The target is an SCP domain-containing protein from Streptomyces.

Target sequence: MQVDPNELLKLENDARAKAGCNTPLAIDSKVQAAAQKLADDNVGVSHTGSDGSSVQDRLNAAGATYTASAENVSQGTDAAQGHFDRWMNSTGVHKANILNCSYSKTGIAVNGDRVVQVFTN

Starting minibinder sequence: QPPVSLRIRYDITPEEVEIVVTYFDANGRDIDSSSVSFPRADAKSVIRFIIRNLEEARNEEVVDQSLREFREILALV

Predicted starting complex, target first:
Amino acid sequence: MQVDPNELLKLENDARAKAGCNTPLAIDSKVQAAAQKLADDNVGVSHTGSDGSSVQDRLNAAGATYTASAENVSQGTDAAQGHFDRWMNSTGVHKANILNCSYSKTGIAVNGDRVVQVFTN
Amino acid sequence: QPPVSLRIRYDITPEEVEIVVTYFDANGRDIDSSSVSFPRADAKSVIRFIIRNLEEARNEEVVDQSLREFREILALV
């Protein structure tokens, strides 16, 4: 029942390609560390870490270099497909983060039924 | 279960824009949240891209609210 990050990434890169984006997202160790930090914090559906950190604070602490960032957070007992489907069908912002062809780096962290994904250029 | 309501928060400065959208189920529980941050110079293009993706979304209960709110944010940047 836990999300497989590799399955989620494949779903997203397939969707990006179908939308005309020729830049697949790739796991970046620094962006992954930022995603993992929030996922480990048991803060529920939130972009604020238990230490008060923002997405930018976590990215900067991990040593990431970027000019644009985004974060998708989801909670539910679904597999990767279920989280992905909700993100793509619910609103424009989750979908826009996935499809934004200016992003090339990502990190996907899972804690129980919570998924945290961070994107940068 | 698709979300039935949302809340948008944004912060616009001369240098940067941050937008956070949080989605709620029928019981009022947070189920999804998305954050995006970008330079103020990119704001019109990013928000237009969000609006385009909203126009393609299938969940009608929140789409009309989101479109209205993002069109208002677009006018501020």

All structures and shifts in binding described here are computed predictions, unconfirmed by measurement.

## Variant 1: V62L

V62L enlarges a valine in the binder's second helix that only grazes target S90. As a result, predicted affinity is lost relative to the parent sequence, meaning the best design so far. The leucine rests against target T91, but binder D32 loses contacts with target R86 and W87, which may outweigh that gain.

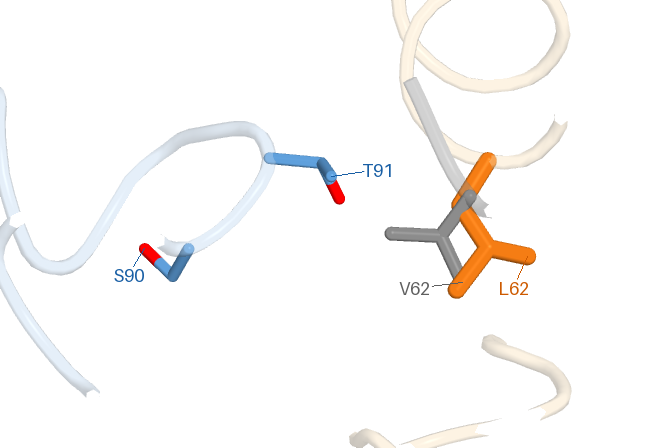
V62L beside target S90 and T91, with the old side chain gray, the new one orange and target residues blue. The close-ups each come from a single predicted structure, whose polar contacts are dashed; the text counts only contacts that most of the models share.

## Variant 2: Y23H

Y23H replaces a tyrosine in the binder's second strand that lies against target T91 and H94. Checked in silico, it looks like a downgrade. Histidine hydrogen-bonds to target T91 and the G92 backbone, but binder I31 loses its backbone pairing with target Q75, a possible source of the penalty.

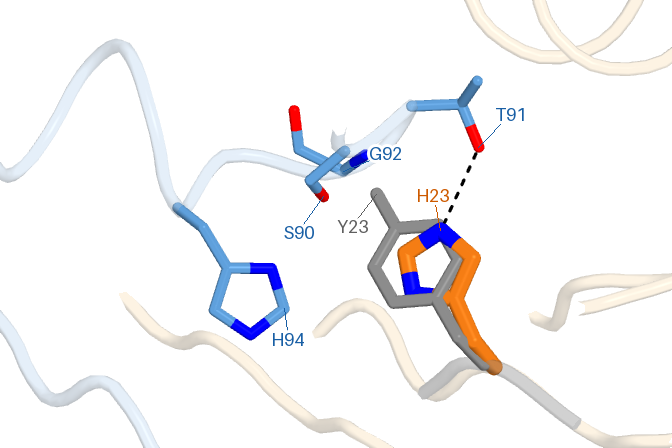
Y23H with target S90, T91, G92 and H94.

## Variant 3: S34K

S34K alters a serine in the binder's third strand that hydrogen-bonds to target N72 and N97 and nestles against V93 and H94. Affinity is estimated to be far lower than that of the parent sequence. No reliable bound arrangement emerges, probably because a long, charged side chain cannot fit this snug polar site.

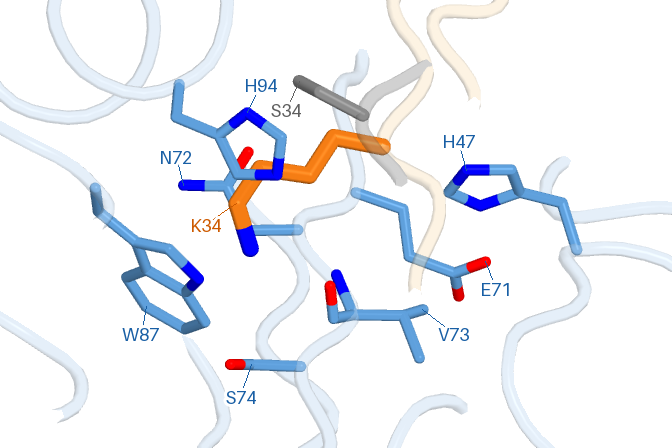
S34K laid onto the parent's pose, among target H47, N72, W87 and H94.

## Variant 4: S33H

S33H changes the neighboring binder serine, which touches and hydrogen-bonds to target H47. Modelled in complex with the target, the variant is seemingly a weaker binder. Histidine keeps the backbone bonds and contacts target V45, S46 and H47, but the side-chain hydrogen bond disappears, suggesting that it matters more than added surface.

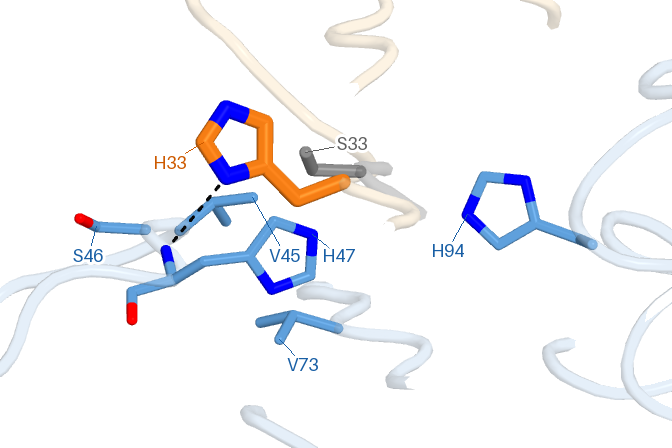
S33H near target V45, S46 and H47.

## Variant 5: F49T

F49, in the binder's first helix, covers target A96, L99 and N100. If F49T is introduced, the predicted verdict for binding is impairment. Threonine makes no lasting target contact and is probably too short to reach this largely nonpolar patch.

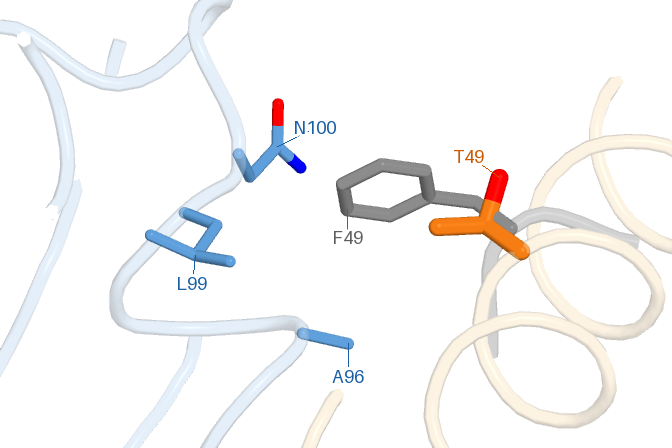
F49T opposite target A96, L99 and N100.

## Variant 6: F49Y

F49Y adds a hydroxyl to the same ring over target A96, L99 and N100. The change costs predicted affinity. Tyrosine keeps those contacts and hydrogen-bonds to the target L99 backbone, while binder I50 loses touch with target V93. The new bond may not repay the cost of stripping water from the hydroxyl.

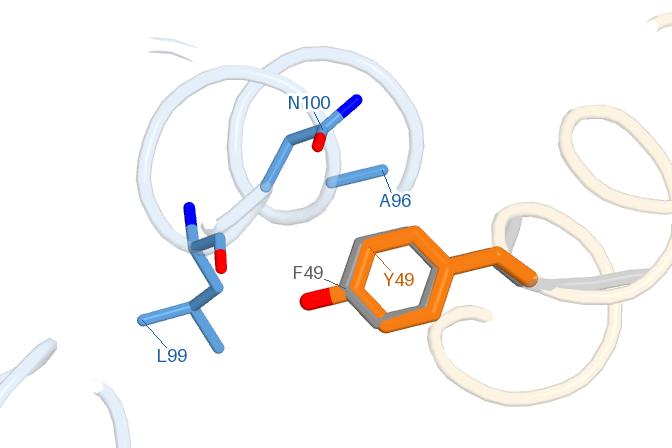
F49Y with target A96, L99 and N100.

## Variant 7: D30A

D30A removes the charge from a binder loop residue resting on target V45. In silico this looks like an upgrade, and D30A joins the parent sequence. Alanine keeps the same contact, and a methyl group plausibly suits a hydrophobic valine better than a carboxylate does.

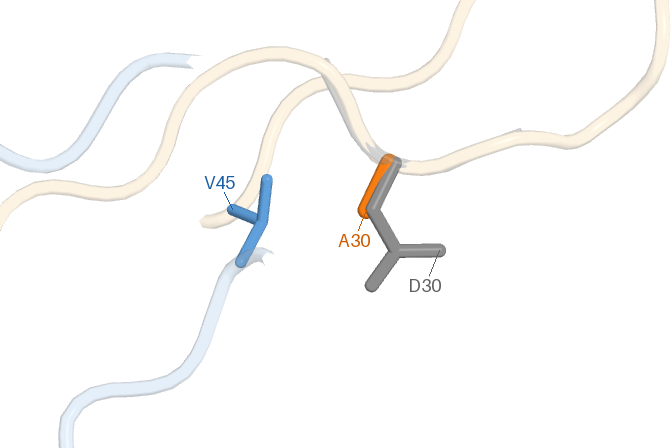
D30A beside target V45.

## Variant 8: Y23H with A30

Y23H again replaces the tyrosine lying against target T91 and H94, now alongside D30A. Estimated affinity is close to that of the parent sequence, which keeps tyrosine. Histidine hydrogen-bonds to target T91, and this time binder I31 does not lose its pairing, which may explain the absence of a penalty.

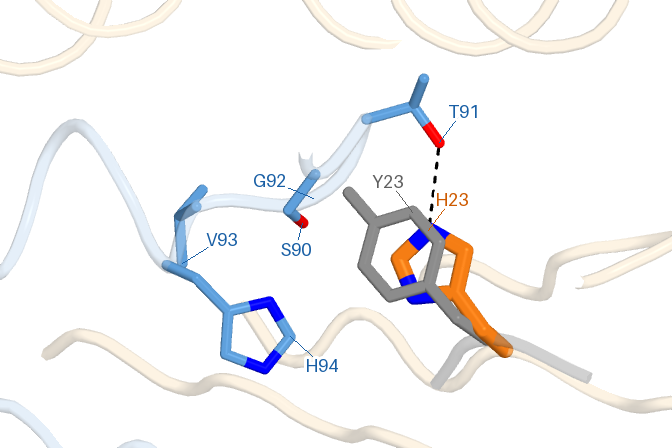
Y23H beside the target stretch from S90 to H94.

## Variant 9: N53V

N53V makes a first-helix binder residue touching target K95 and A96 nonpolar. The modelled variant seems no different as a binder and is not kept. Valine touches the same pair, so the amide appears dispensable.

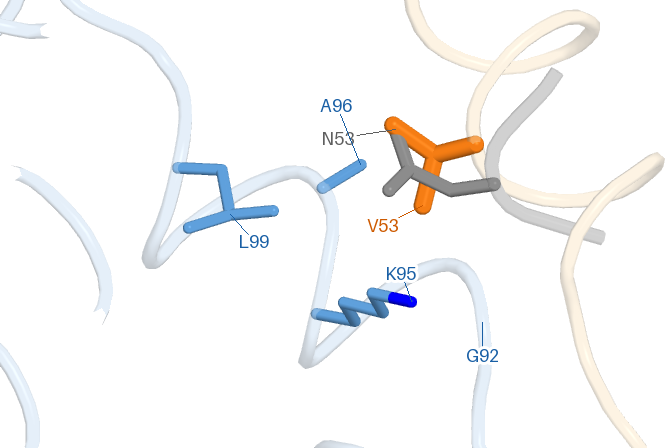
N53V near target K95 and A96.

## Variant 10: D32S

Binder D32, in the third strand, forms a salt bridge with target R86 and hydrogen-bonds to S74 and W87. With D32S, binding is predicted to suffer. Serine bonds to target W87, H94 and the V73 backbone, but these neutral interactions apparently cannot replace the charge pair.

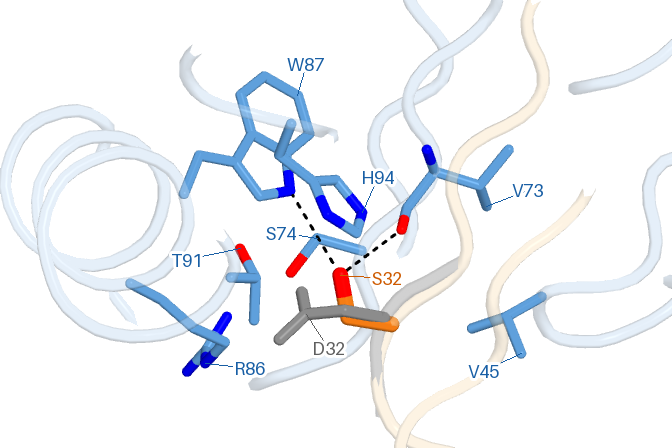
D32S among target V73, S74, R86, W87 and H94.

## Variant 11: V36L

V36L lengthens a third-strand binder residue that contacts target A70. Predicted affinity is neither gained nor lost, and valine stays. Leucine reaches target V93 and N97 instead, in what looks like an even trade.

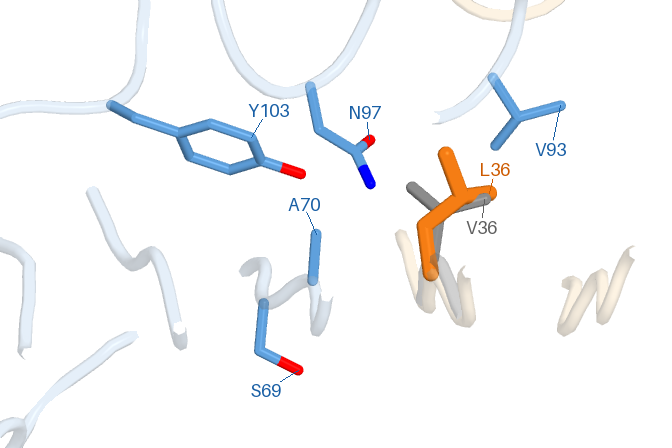
V36L with target A70, V93 and N97.

## Variant 12: S35H

S35H puts a ring on the binder's third strand, where serine touches target H47 and pairs with the E71 backbone. Computationally it looks like a wash, and serine stays. Histidine preserves both interactions and reaches target V55, suggesting there is room here but little reward for filling it.

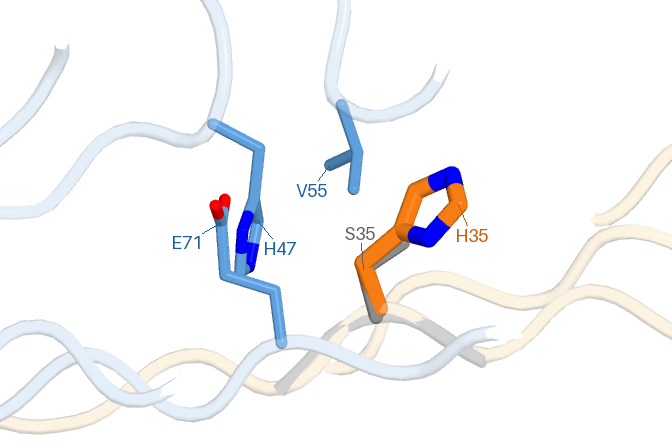
S35H near target H47, V55 and E71.

## Variant 13: S37T

S37T adds a methyl group where the binder's third strand pairs with the backbone of target S69. Affinity is estimated to be near that of the parent sequence, which is retained. Threonine adds packing and a hydrogen bond with target Q56, but the unchanged backbone pairing may be what counts.

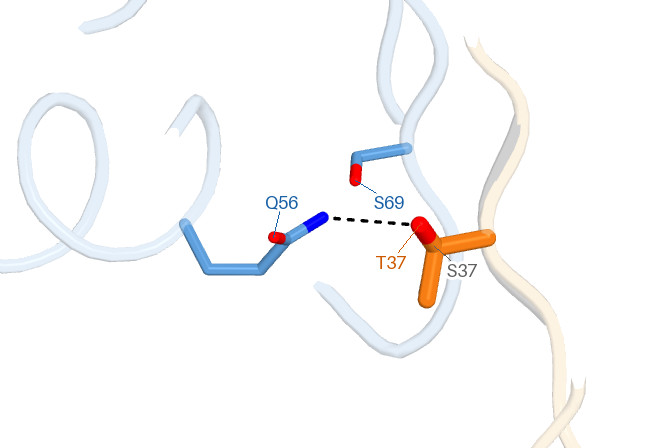
S37T with target Q56 and S69.

## Variant 14: F38Q

F38Q replaces a third-strand binder ring that only brushes target T67 and A68. In the modelled complex, binding seems much the same, and the change is set aside. Glutamine hydrogen-bonds to target Y103, perhaps gaining little over bonding to water.

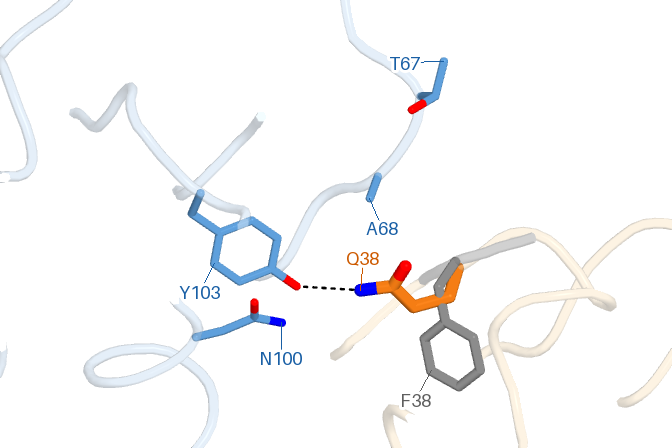
F38Q near target T67, A68 and Y103.

## Variant 15: L54I

L54, in the binder's first helix, sits against target G92. If L54I is introduced, the computed verdict is improvement, and the change is carried forward. Isoleucine meets the same glycine, so the contacts do not explain the gain, though its different branching may fit more closely.

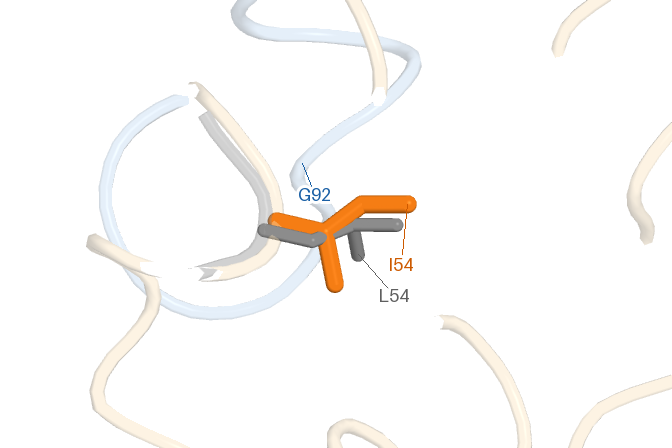
L54I against target G92.

## Variant 16: Y23H with A30 and I54

Y23H replaces the tyrosine on target T91 and H94 in a parent carrying D30A and L54I. As a result, predicted affinity is gained, and histidine is kept. It both hydrogen-bonds to and leans on target T91, while binder D32 settles against target S74 and H94. The smaller ring's value seems to depend on the surrounding packing, which I54 may have altered.

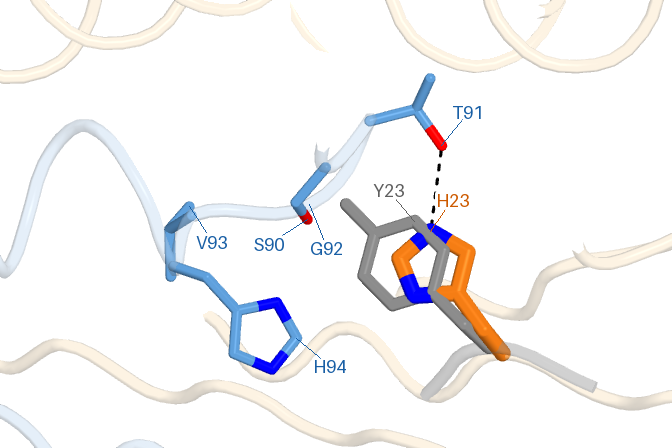
Y23H with target T91, G92, V93 and H94.

## Variant 17: V63R

V63R places a long, charged side chain in the binder's second helix, where valine contacts target T91. Checked in silico, it looks like an upgrade and enters the parent sequence. Arginine itself hardly meets T91, but binder R58 gains contact with target N89, and binder I54 with target G92, so the benefit may be indirect.

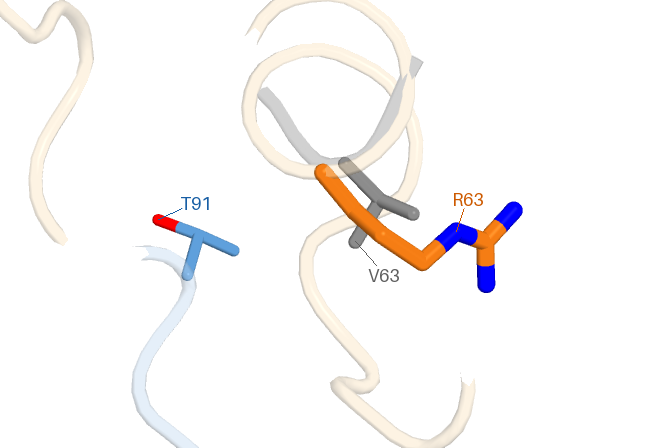
V63R beside target T91.

## Variant 18: E56Q

E56Q neutralizes a first-helix binder glutamate that forms a salt bridge with target K95. Estimated affinity stays close to that of the parent sequence, so glutamate remains. Glutamine hydrogen-bonds to the same lysine, suggesting that a neutral polar partner suffices.

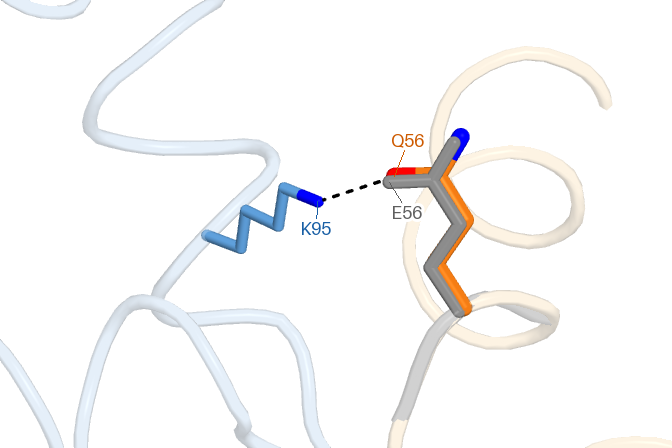
E56Q with target K95.

## Variant 19: R58G

R58G removes the side chain of a binder loop residue that lies against target N89 and bonds to it through the backbone. Modelled with the target, the variant seems to bind no differently and is not adopted. Glycine retains the backbone bond, which may be the useful part of this contact.

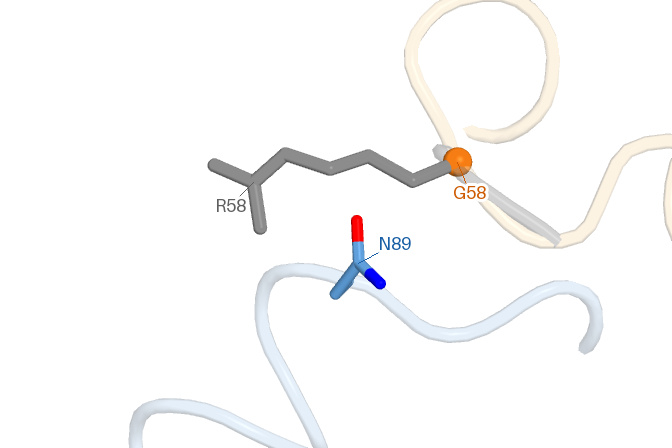
R58G beside target N89.

## The resulting design

The best design overall is variant 17, which carries Y23H, D30A, L54I and V63R and is predicted to bind far better than the starting sequence.

Final sequence: QPPVSLRIRYDITPEEVEIVVTHFDANGRAIDSSSVSFPRADAKSVIRFIIRNIEEARNEEVRDQSLREFREILALV

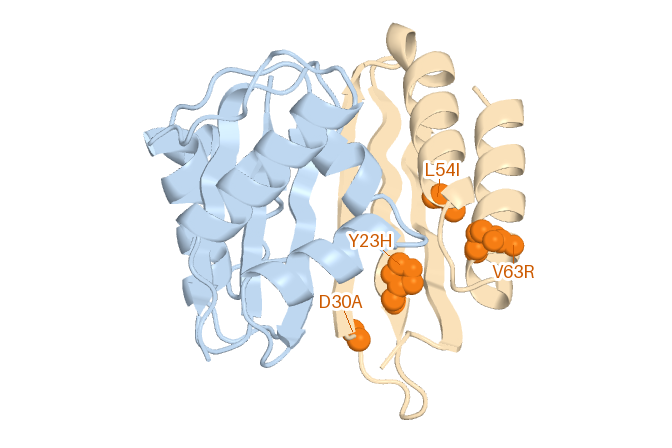
The final complex, with the target pale blue, the binder pale orange and side chains that differ from the start as orange spheres.

## What this target wants

The predictions favor a binder strand, residues 31 to 37, whose backbone pairs with target Q75, V73, E71 and S69. Along it they prefer aspartate at 32 and small, hydrogen-bonding serines at 33 and 34. The aspartate's salt bridge is absent from the final model, so charge pairing may not be its only role.

Beside the strand, the models favor nonpolar cover for the target stretch from T91 to N100. Binder F49 lies over A96 and L99, binder I54 over G92, and binder V36, I50 and F70 around V93. Alanine is preferred to aspartate at binder position 30, and arginine to valine at 63. Histidine at 23 helps only once A30 and I54 are both present, so it needs rechecking in any other background.

Binder positions 35 to 38, 53, 56 and 58 tolerate the one substitution tried at each, and extra contacts alone do not reliably raise predicted affinity. The changes to avoid are lysine at 34 above all, then histidine at 33, serine at 32, threonine or tyrosine at 49, and leucine at 62.